# Substitutions in a nanobody designed against an FCP1 homology domain

The target was an FCP1 homology domain-containing protein from the Patescibacteria group.

Target sequence: MPKKILKVGFDLDGVILYNPARIVRPITSVIKRVLLHKKGLIFYYPKSHWEKTFWRILHLSSFITAPGLSDLVDLAKSGKIEAYIITARFDFLKNDFHSWIKKINGDKFLKGYYHNSKNEQPHIFKEKMIKKLNLDIYVEDNWDIVNYLEKKNFEDGNKQRKIVWIYNFFDRQIKYKDRFPILRSAIKMIRTNYLT

Starting nanobody, numbered sequentially along the chain: DVQLVESGGGLVQPGGSLRLSCAASGRTSSIDTMGWFRQAPGKEREFIGAINLLFGRTYYAVSEKGRFTISRDNSKNTLYLQMNSLRPEDTAVYYCAAREGFVRGGRESFYDYWGQGTLVTVSS

This is the structural model for those sequences.
Amino acid sequence: MPKKILKVGFDLDGVILYNPARIVRPITSVIKRVLLHKKGLIFYYPKSHWEKTFWRILHLSSFITAPGLSDLVDLAKSGKIEAYIITARFDFLKNDFHSWIKKINGDKFLKGYYHNSKNEQPHIFKEKMIKKLNLDIYVEDNWDIVNYLEKKNFEDGNKQRKIVWIYNFFDRQIKYKDRFPILRSAIKMIRTNYLT
Amino acid sequence: DVQLVESGGGLVQPGGSLRLSCAASGRTSSIDTMGWFRQAPGKEREFIGAINLLFGRTYYAVSEKGRFTISRDNSKNTLYLQMNSLRPEDTAVYYCAAREGFVRGGRESFYDYWGQGTLVTVSS
């Protein structure tokens, strides 16, 4: 049988790049649950000029590529996977996203890339793109999004799509079978489990 | 949102050439991909090719044999389709399409914005 080419999607922040907002998100989630009595998955869209400026500063500090990016590039160039980058960064950050795609030479290894041009809720946008691209594997750093996507896979009866989690220091206690500390480890899992 | 308007269609004799234009307006800064499709009478809409606007790289349908060339004018938000050595089977309505983000592929469902189409008739 000819082998199906594996379609793998990657989040930008926290997966391809370091994402300092990962430190802030666990704290703000606790604050929302405890102090504001909020439940469910709601992502804040910055509305004021100062909020947008703060958001920009947070994302500009993502200036280091993750360990394992070269492994991803080699795997994609070999033709063994189709690699996609999907960012939920809001539209006012699109130029920064495009700059990163150029900096990593995305045209050399990516089958596609998308940004959140309509400012959809990140989990909704990512679910839509995973389905539209028919991804086999999606790599994500935000636990709330991973949990949401796993729930959606179960509801849809999709036992084959894998949601991979890149955890950080603050959330490493959460149990999940497809979890890894860095991109390199996730790429190694993909190579070992799906391509040999 | 984004509006696409094709122009340049018309009647042309076999062996002739024609250049189609697609002018994009509205929120065009969000568009990363523009492409051309066509639909002959009684047939499904078919992908011709597209351009990745971030890198300026064109790609074409596997069935495309080199008679058509896609280009753009960055300063005018305009996409072109140069068609050479035209044949009667090239008679179709030609559509410009665009999307936010990039995917290498020619599925209609990948494209979010569409023009009205311009008719190209190749006949003696």
């Amino acid at each position: 049988m000819p082998k199906k080419i594996l379609k793998v999607g990657f989040d930008l922040d926290g997966v391809i790049l370091y994402n300092p907002a990962r430190i802030v998100r666990p704290i703000t989630s606790v604050i929302k649950r405890v102090l504001l009595h909020k439940k469910g998955l709601i992502f804040y869209y910055p509305k004021s000029h100062w909020e947008k400026t703060f958001w920009r500063i947070l994302h500009l500090s993502s200036f280091i590529t993750a360990p394992g990016l070269s492994d991803l590039v080699d795997l994609a160039k070999s033709g063994k996977i189709e690699a996609y980058i999907i960012t939920a960064r809001f539209d006012f950050l699109k130029n920064d996203f495009h700059s990163w795609i150029k900096k990593i030479n995305g045209d050399k290894f990516l089958k596609g890339y998308y940004h959140n041009s309509k400012n959809e809720q990140p989990h909704i946008f990512k679910e839509k793109m995973i389905k539209k691209l028919n991804l086999d594997i999606y790599v994500e750093d935000n636990w709330d999004i991973v949990n949401y996507l796993e729930k959606k896979n179960f509801e849809d009866g999709n036992k084959q799509r894998k949601i991979v989690w890149i955890y950080n220091f603050f959330d490493r206690q959460i149990k999940y079978k497809d979890r890894f500390p860095i991109l390199r480890s996730a790429i190694k899992m993909i190579r070992t489990n799906y391509l040999t | 949102d984004v509006q696409l308007v094709e122009s340049g269609g018309g009647l042309v004799q076999p062996g002739g050439s024609l250049r189609l234009s697609c002018a994009a307006s509205g929120r065009t800064s969000s568009i990363d991909t523009m492409g051309w499709f066509r639909q002959a009478p009684g047939k499904e809409r078919e992908f011709i090719g597209a351009i990745n606007l971030l890198f300026g790289r064109t790609y074409y349908a596997v069935s495309e044999k080199g008679r058509f060339t896609i280009s753009r004018d960055n300063s005018k938000n305009t996409l072109y389709l140069q068609m050479n050595s035209l044949r009667p089977e090239d008679t179709a309505v030609y559509y410009c399409a665009a999307r936010e983000g990039f995917v290498r592929g020619g599925r209609e469902s990948f494209y979010d914005y569409w023009g009205q189409g311009t008719l190209v008739t190749v006949s003696s």

All structures and outcomes reflect a prediction of the interface, not a laboratory measurement.

## 1. L54I + E100T

With L54I in CDR2 and E100T in CDR3, the modelled interface deteriorated, and the starting nanobody remained the working design. L54 had packed against target H98, I101, K102 and Y113, whereas isoleucine reached only H98, and binder F55 gained contact with target Y113. T100 still lay against target S117 but lacked the glutamate's hydrogen bond to it. Either substitution could have been responsible.

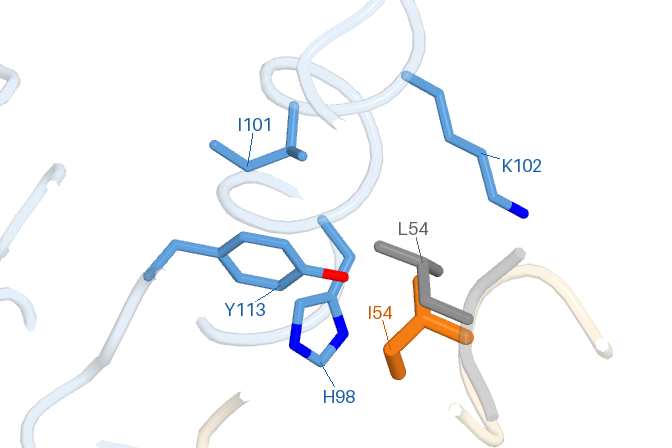
L54I beside target H98, I101, K102 and Y113, with the old side chain in gray, the new one in orange and target residues in blue. Dashes in these pictures mark polar contacts in a single prediction; the discussion ignores those that don't recur across predictions.

## 2. F102L

The CDR3 substitution F102L was predicted to bind far more weakly and was dropped. F102 had rested on target G112 and Y113 and formed a backbone-to-backbone hydrogen bond with Y113. The leucine design could not be placed reliably on the target, suggesting that a flat aromatic ring suited this strand better than a branched aliphatic group.

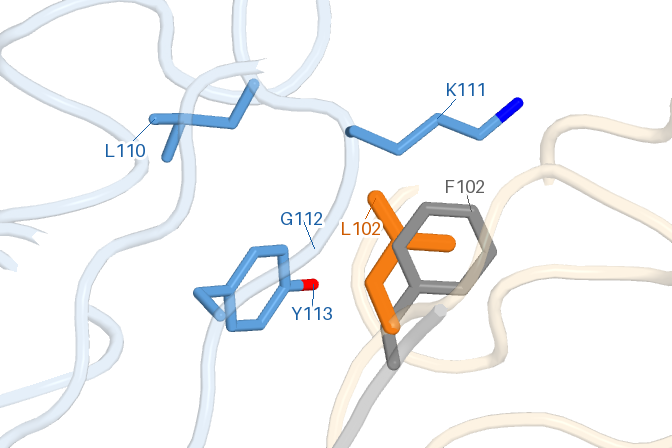
F102L with target L110, K111, G112 and Y113.

## 3. S109D

S109D, in CDR3, improved the modelled interface and entered the working design. The serine's backbone had hydrogen-bonded to target K132, while the aspartate only grazed that lysine. The contacts did not explain the gain, although a negative charge may have suited this lysine-rich surface.

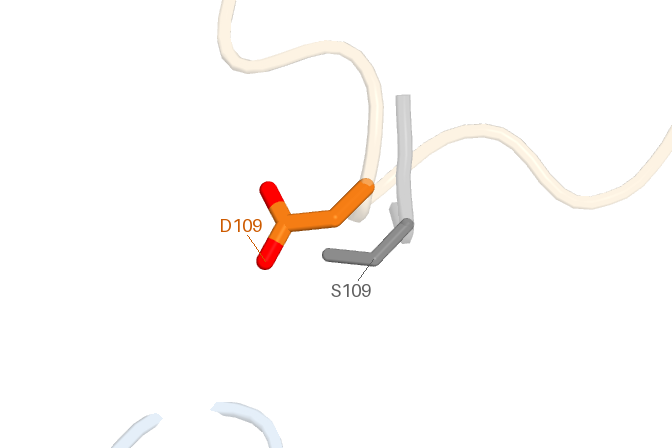
S109D, with no target residue near enough to be drawn.

## 4. D109G + Y111F

The modelled interface deteriorated sharply with D109G + Y111F, and neither CDR3 substitution was kept. D109 had only brushed target K132, and binder Y111 had no persistent target contact, yet the new design had no dependable binding mode. Glycine's flexibility, the lost charge or the missing tyrosine hydroxyl may have unsettled the loop.

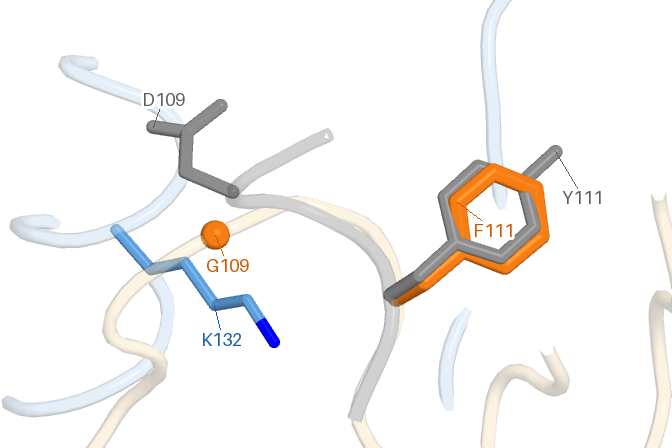
D109G + Y111F laid onto the earlier design's pose, with target K132.

## 5. F102Y + R104K

F102Y + R104K, both in CDR3, left the modelled interface about as good as before, and the working design stood. Tyrosine preserved the packing and backbone hydrogen bond with target Y113. Lysine kept the arginine's packing and backbone pairing with target K111 and added another hydrogen bond there, but lost one to the backbone of target D107. A salt bridge between binder E100 and target K118 also disappeared. The conserved backbone bonds probably mattered more than these exchanges.

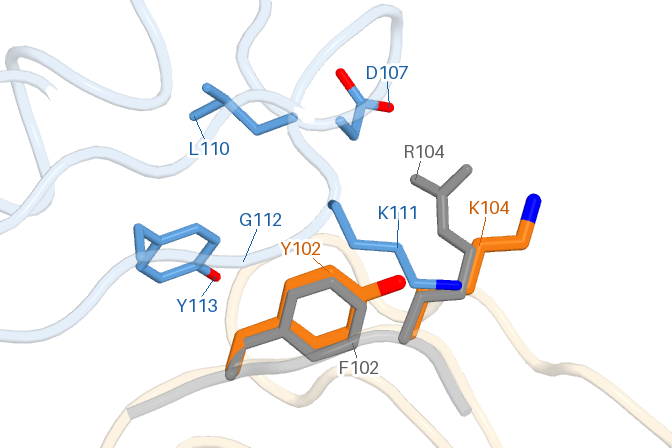
F102Y + R104K with target D107, L110, K111, G112 and Y113.

## 6. D32A

Predicted binding became much weaker with D32A in CDR1, which was discarded. In the working design, D32 formed a salt bridge with target K94 and a hydrogen bond with target H98. Alanine, short and nonpolar, could make neither and held no lasting contact. New packing of binder F55 against target Y113 evidently did not compensate.

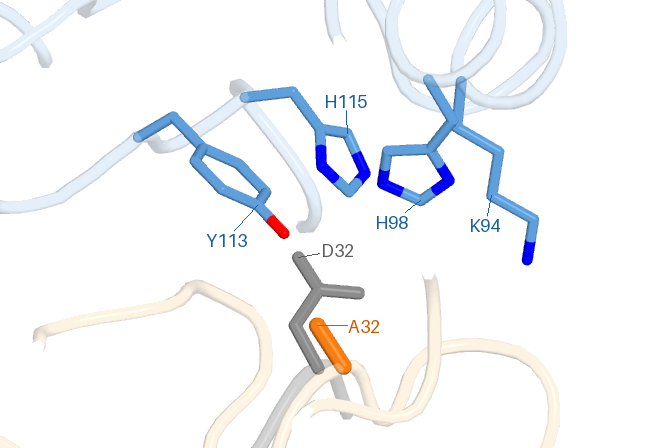
D32A with target K94, H98, Y113 and H115.

## 7. N52V

N52V, in CDR2, caused a large deterioration of the modelled interface and was not retained. The asparagine had hydrogen-bonded to target Y113, which valine scarcely reached. Binder F55 again picked up contact with that tyrosine. Since valine is similar in size but has no polar side-chain group, the lost hydrogen bond was the likely cause.

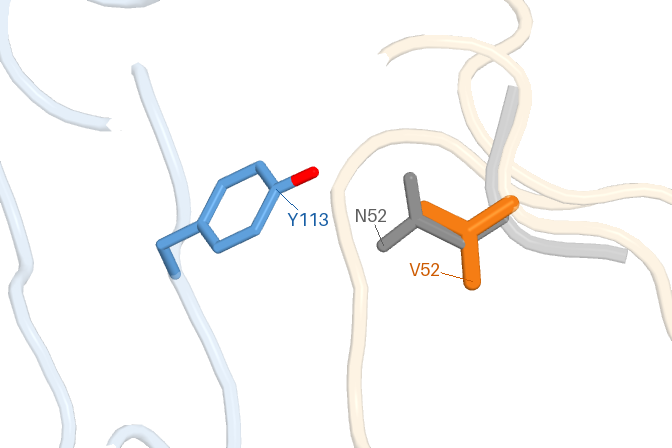
N52V with target Y113.

## 8. F55N

The design carrying F55N in CDR2 was predicted to bind far more weakly and was set aside. F55 had packed against target I101, K102 and D107, all in helices, and with asparagine no convincing complex emerged. A small amide was probably a poor replacement for a ring that could cover isoleucine and the hydrocarbon part of lysine.

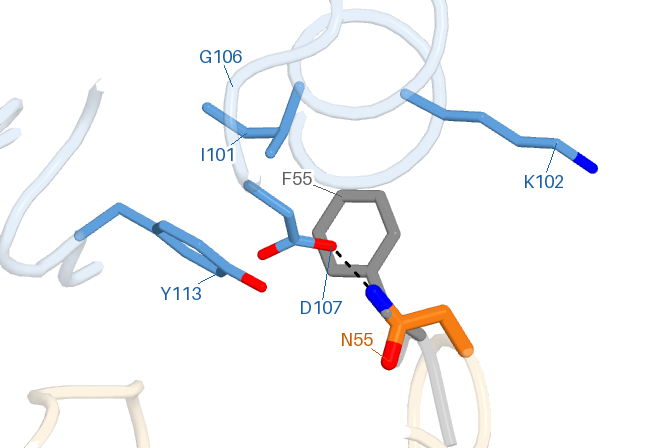
F55N with target I101, K102, G106, D107 and Y113.

## 9. D32Q + F55L

Combining D32Q in CDR1 with F55L in CDR2 made the modelled interface deteriorate greatly, so the working design was unchanged. Glutamine removed the charge that had paired with target K94 and lengthened the side chain that had bonded to target H98. Leucine removed the ring lying on target I101, K102 and D107. The resulting pose was too uncertain to assign contacts, and the two effects could not be separated.

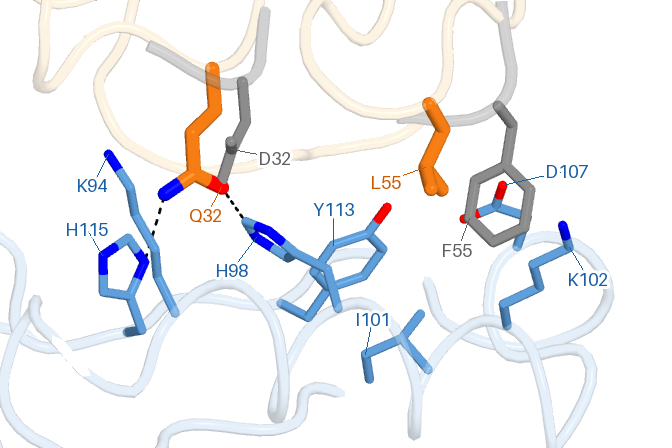
D32Q + F55L with target K94, H98, I101, K102, D107, Y113 and H115.

## 10. R99Q

With R99Q in CDR3, the nanobody was predicted to bind much more tightly, and the substitution joined S109D in the working design. R99 had only marginal contact with target Y114, and glutamine had no regular partner. Elsewhere, binder F55 gained packing on target G106, and binder F102 on target G112. Binder L54 lost contact with target Y113, and binder R104 lost its bond to the backbone of target D107.

These shifts did not readily account for so large a gain. In the starting design, however, R99 had sat near target K132, so removing a positive charge may have relieved repulsion.

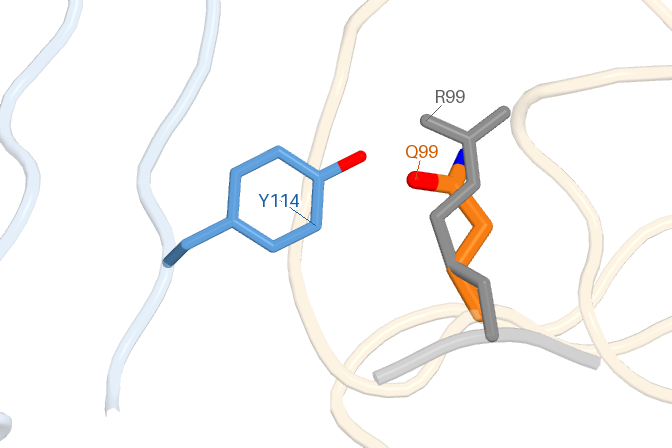
R99Q with target Y114.

## 11. R104K

R104K alone made no appreciable difference to predicted binding and was not adopted. Lysine retained the packing and backbone-to-backbone hydrogen bond with target K111 and added a further backbone hydrogen bond to it. This position appeared to work mainly through its main chain, with either long, basic side chain acceptable.

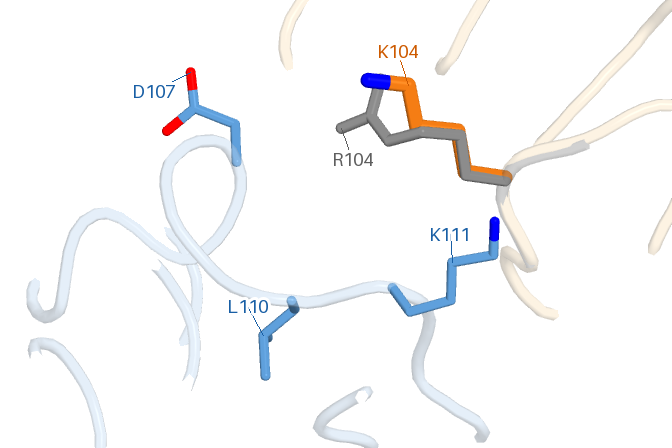
R104K with target D107, L110 and K111.

## 12. F102Y

The modelled interface held steady with F102Y alone, and the working design kept phenylalanine. Tyrosine reproduced the packing on target G112 and Y113 and the backbone bond to Y113, while binder D32 gained packing on that same target residue. Set against F102L, this suggested that the ring was important and an added hydroxyl was tolerated.

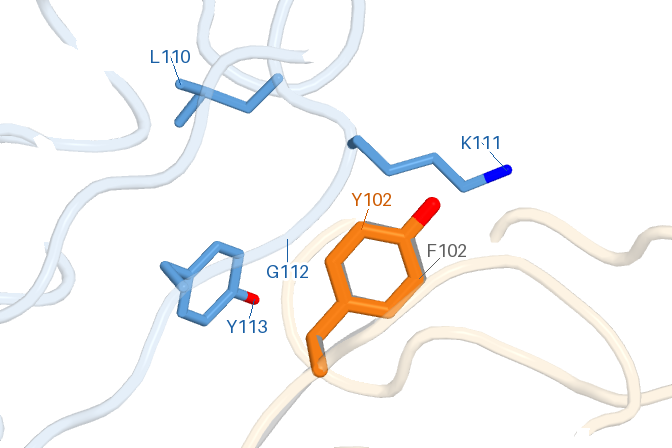
F102Y with target L110, K111, G112 and Y113.

## 13. N52I + F55L

The CDR2 pair N52I + F55L was predicted to bind more weakly and was not carried forward. Isoleucine lost the hydrogen bond to target Y113 and only skimmed that residue and target D107. L55 still packed on target I101, K102 and D107 but exchanged G106 for H98.

Neighbouring contacts also moved. Binder D32 switched its hydrogen bond from target H98 to H115, binder L54 left target I101 and K102 for K94, and binder R104 regained its bond to target D107. The result agreed with a need for a polar group at position 52, although F55L may have contributed.

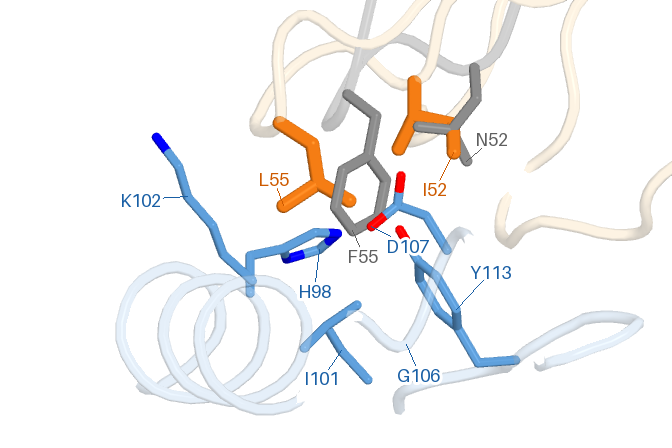
N52I + F55L with target H98, I101, K102, G106, D107 and Y113.

## 14. F55R + F102Y

Under F55R + F102Y the modelled interface deteriorated, and the pair was dropped. R55 formed a salt bridge with target D107, hydrogen-bonded to the backbone of target K102 and packed on both, but lost the phenylalanine's contacts with target I101 and G106. Y102 kept the existing strand contacts. Binder R104 gained a backbone hydrogen bond to target K111, though their positive charges also came close.

Because F102Y alone had been neutral, F55R was the likelier cause. Its new polar bonds apparently did not make up for the lost aromatic packing.

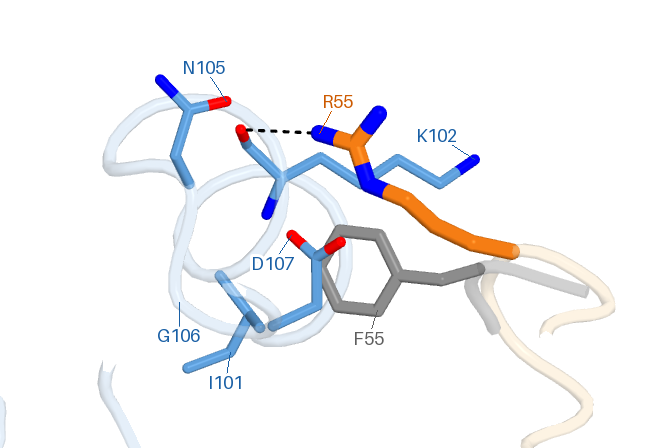
F55R with target I101, K102, N105, G106 and D107.

## 15. L54I + F102Y

L54I + F102Y improved the modelled interface, and both substitutions entered the working design. I54 packed only on target H98, giving up I101 and K102, while Y102 maintained the contacts with target G112 and Y113. Target Y113 gained packing from binder F55 and D32, as well as a hydrogen bond from D32. Binder R57 lost its salt bridge to target D107, and binder V103 its contact with target Y84.

Closer engagement of target Y113 may have outweighed these losses. The neutral result for F102Y alone pointed to L54I or to the combination. L54I was never tested singly, so the decline in design 1 could have reflected E100T or the different background.

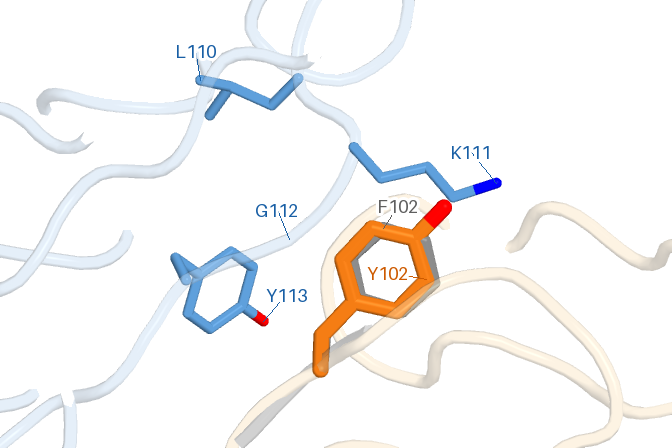
F102Y with target L110, K111, G112 and Y113.

## Final design and target preferences

The best design carried L54I + R99Q + F102Y + S109D. Its interface was modelled with confidence, and it was predicted to bind far more tightly than the starting nanobody.

Final sequence: DVQLVESGGGLVQPGGSLRLSCAASGRTSSIDTMGWFRQAPGKEREFIGAINLIFGRTYYAVSEKGRFTISRDNSKNTLYLQMNSLRPEDTAVYYCAAQEGYVRGGREDFYDYWGQGTLVTVSS

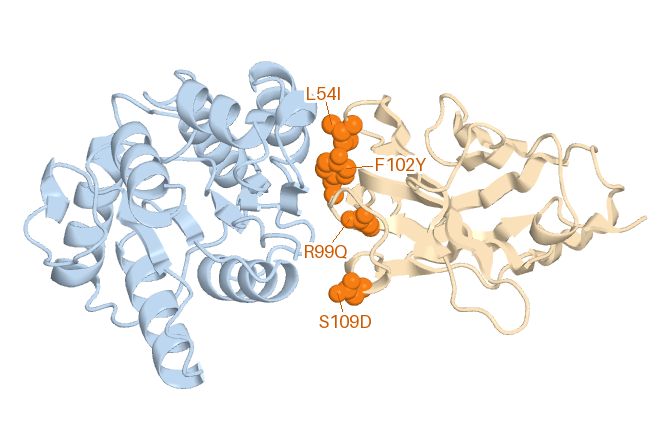
The whole final complex, with the target in pale blue, the binder in pale orange and side chains that differ from the start as orange spheres.

The predictions favored a binder that surrounded target Y113 and covered the adjacent helical surface. Binder position 102 called for an aromatic ring, phenylalanine or tyrosine, against target G112 and Y113, and position 55 for phenylalanine over target I101 and K102. Aspartate at 32 and asparagine at 52 supplied hydrogen bonds to target H98 and Y113. Position 104 paired its backbone with target K111 as either arginine or lysine, and isoleucine suited position 54 alongside Y102.

Toward target K132, the predictions favored a less positive CDR3, with glutamine at 99 and aspartate at 109. They disfavored arginine at 99, nonpolar replacements at 32 or 52, the D109G + Y111F pair, and loss of the ring at 55 or 102, even when the replacement offered a new salt bridge.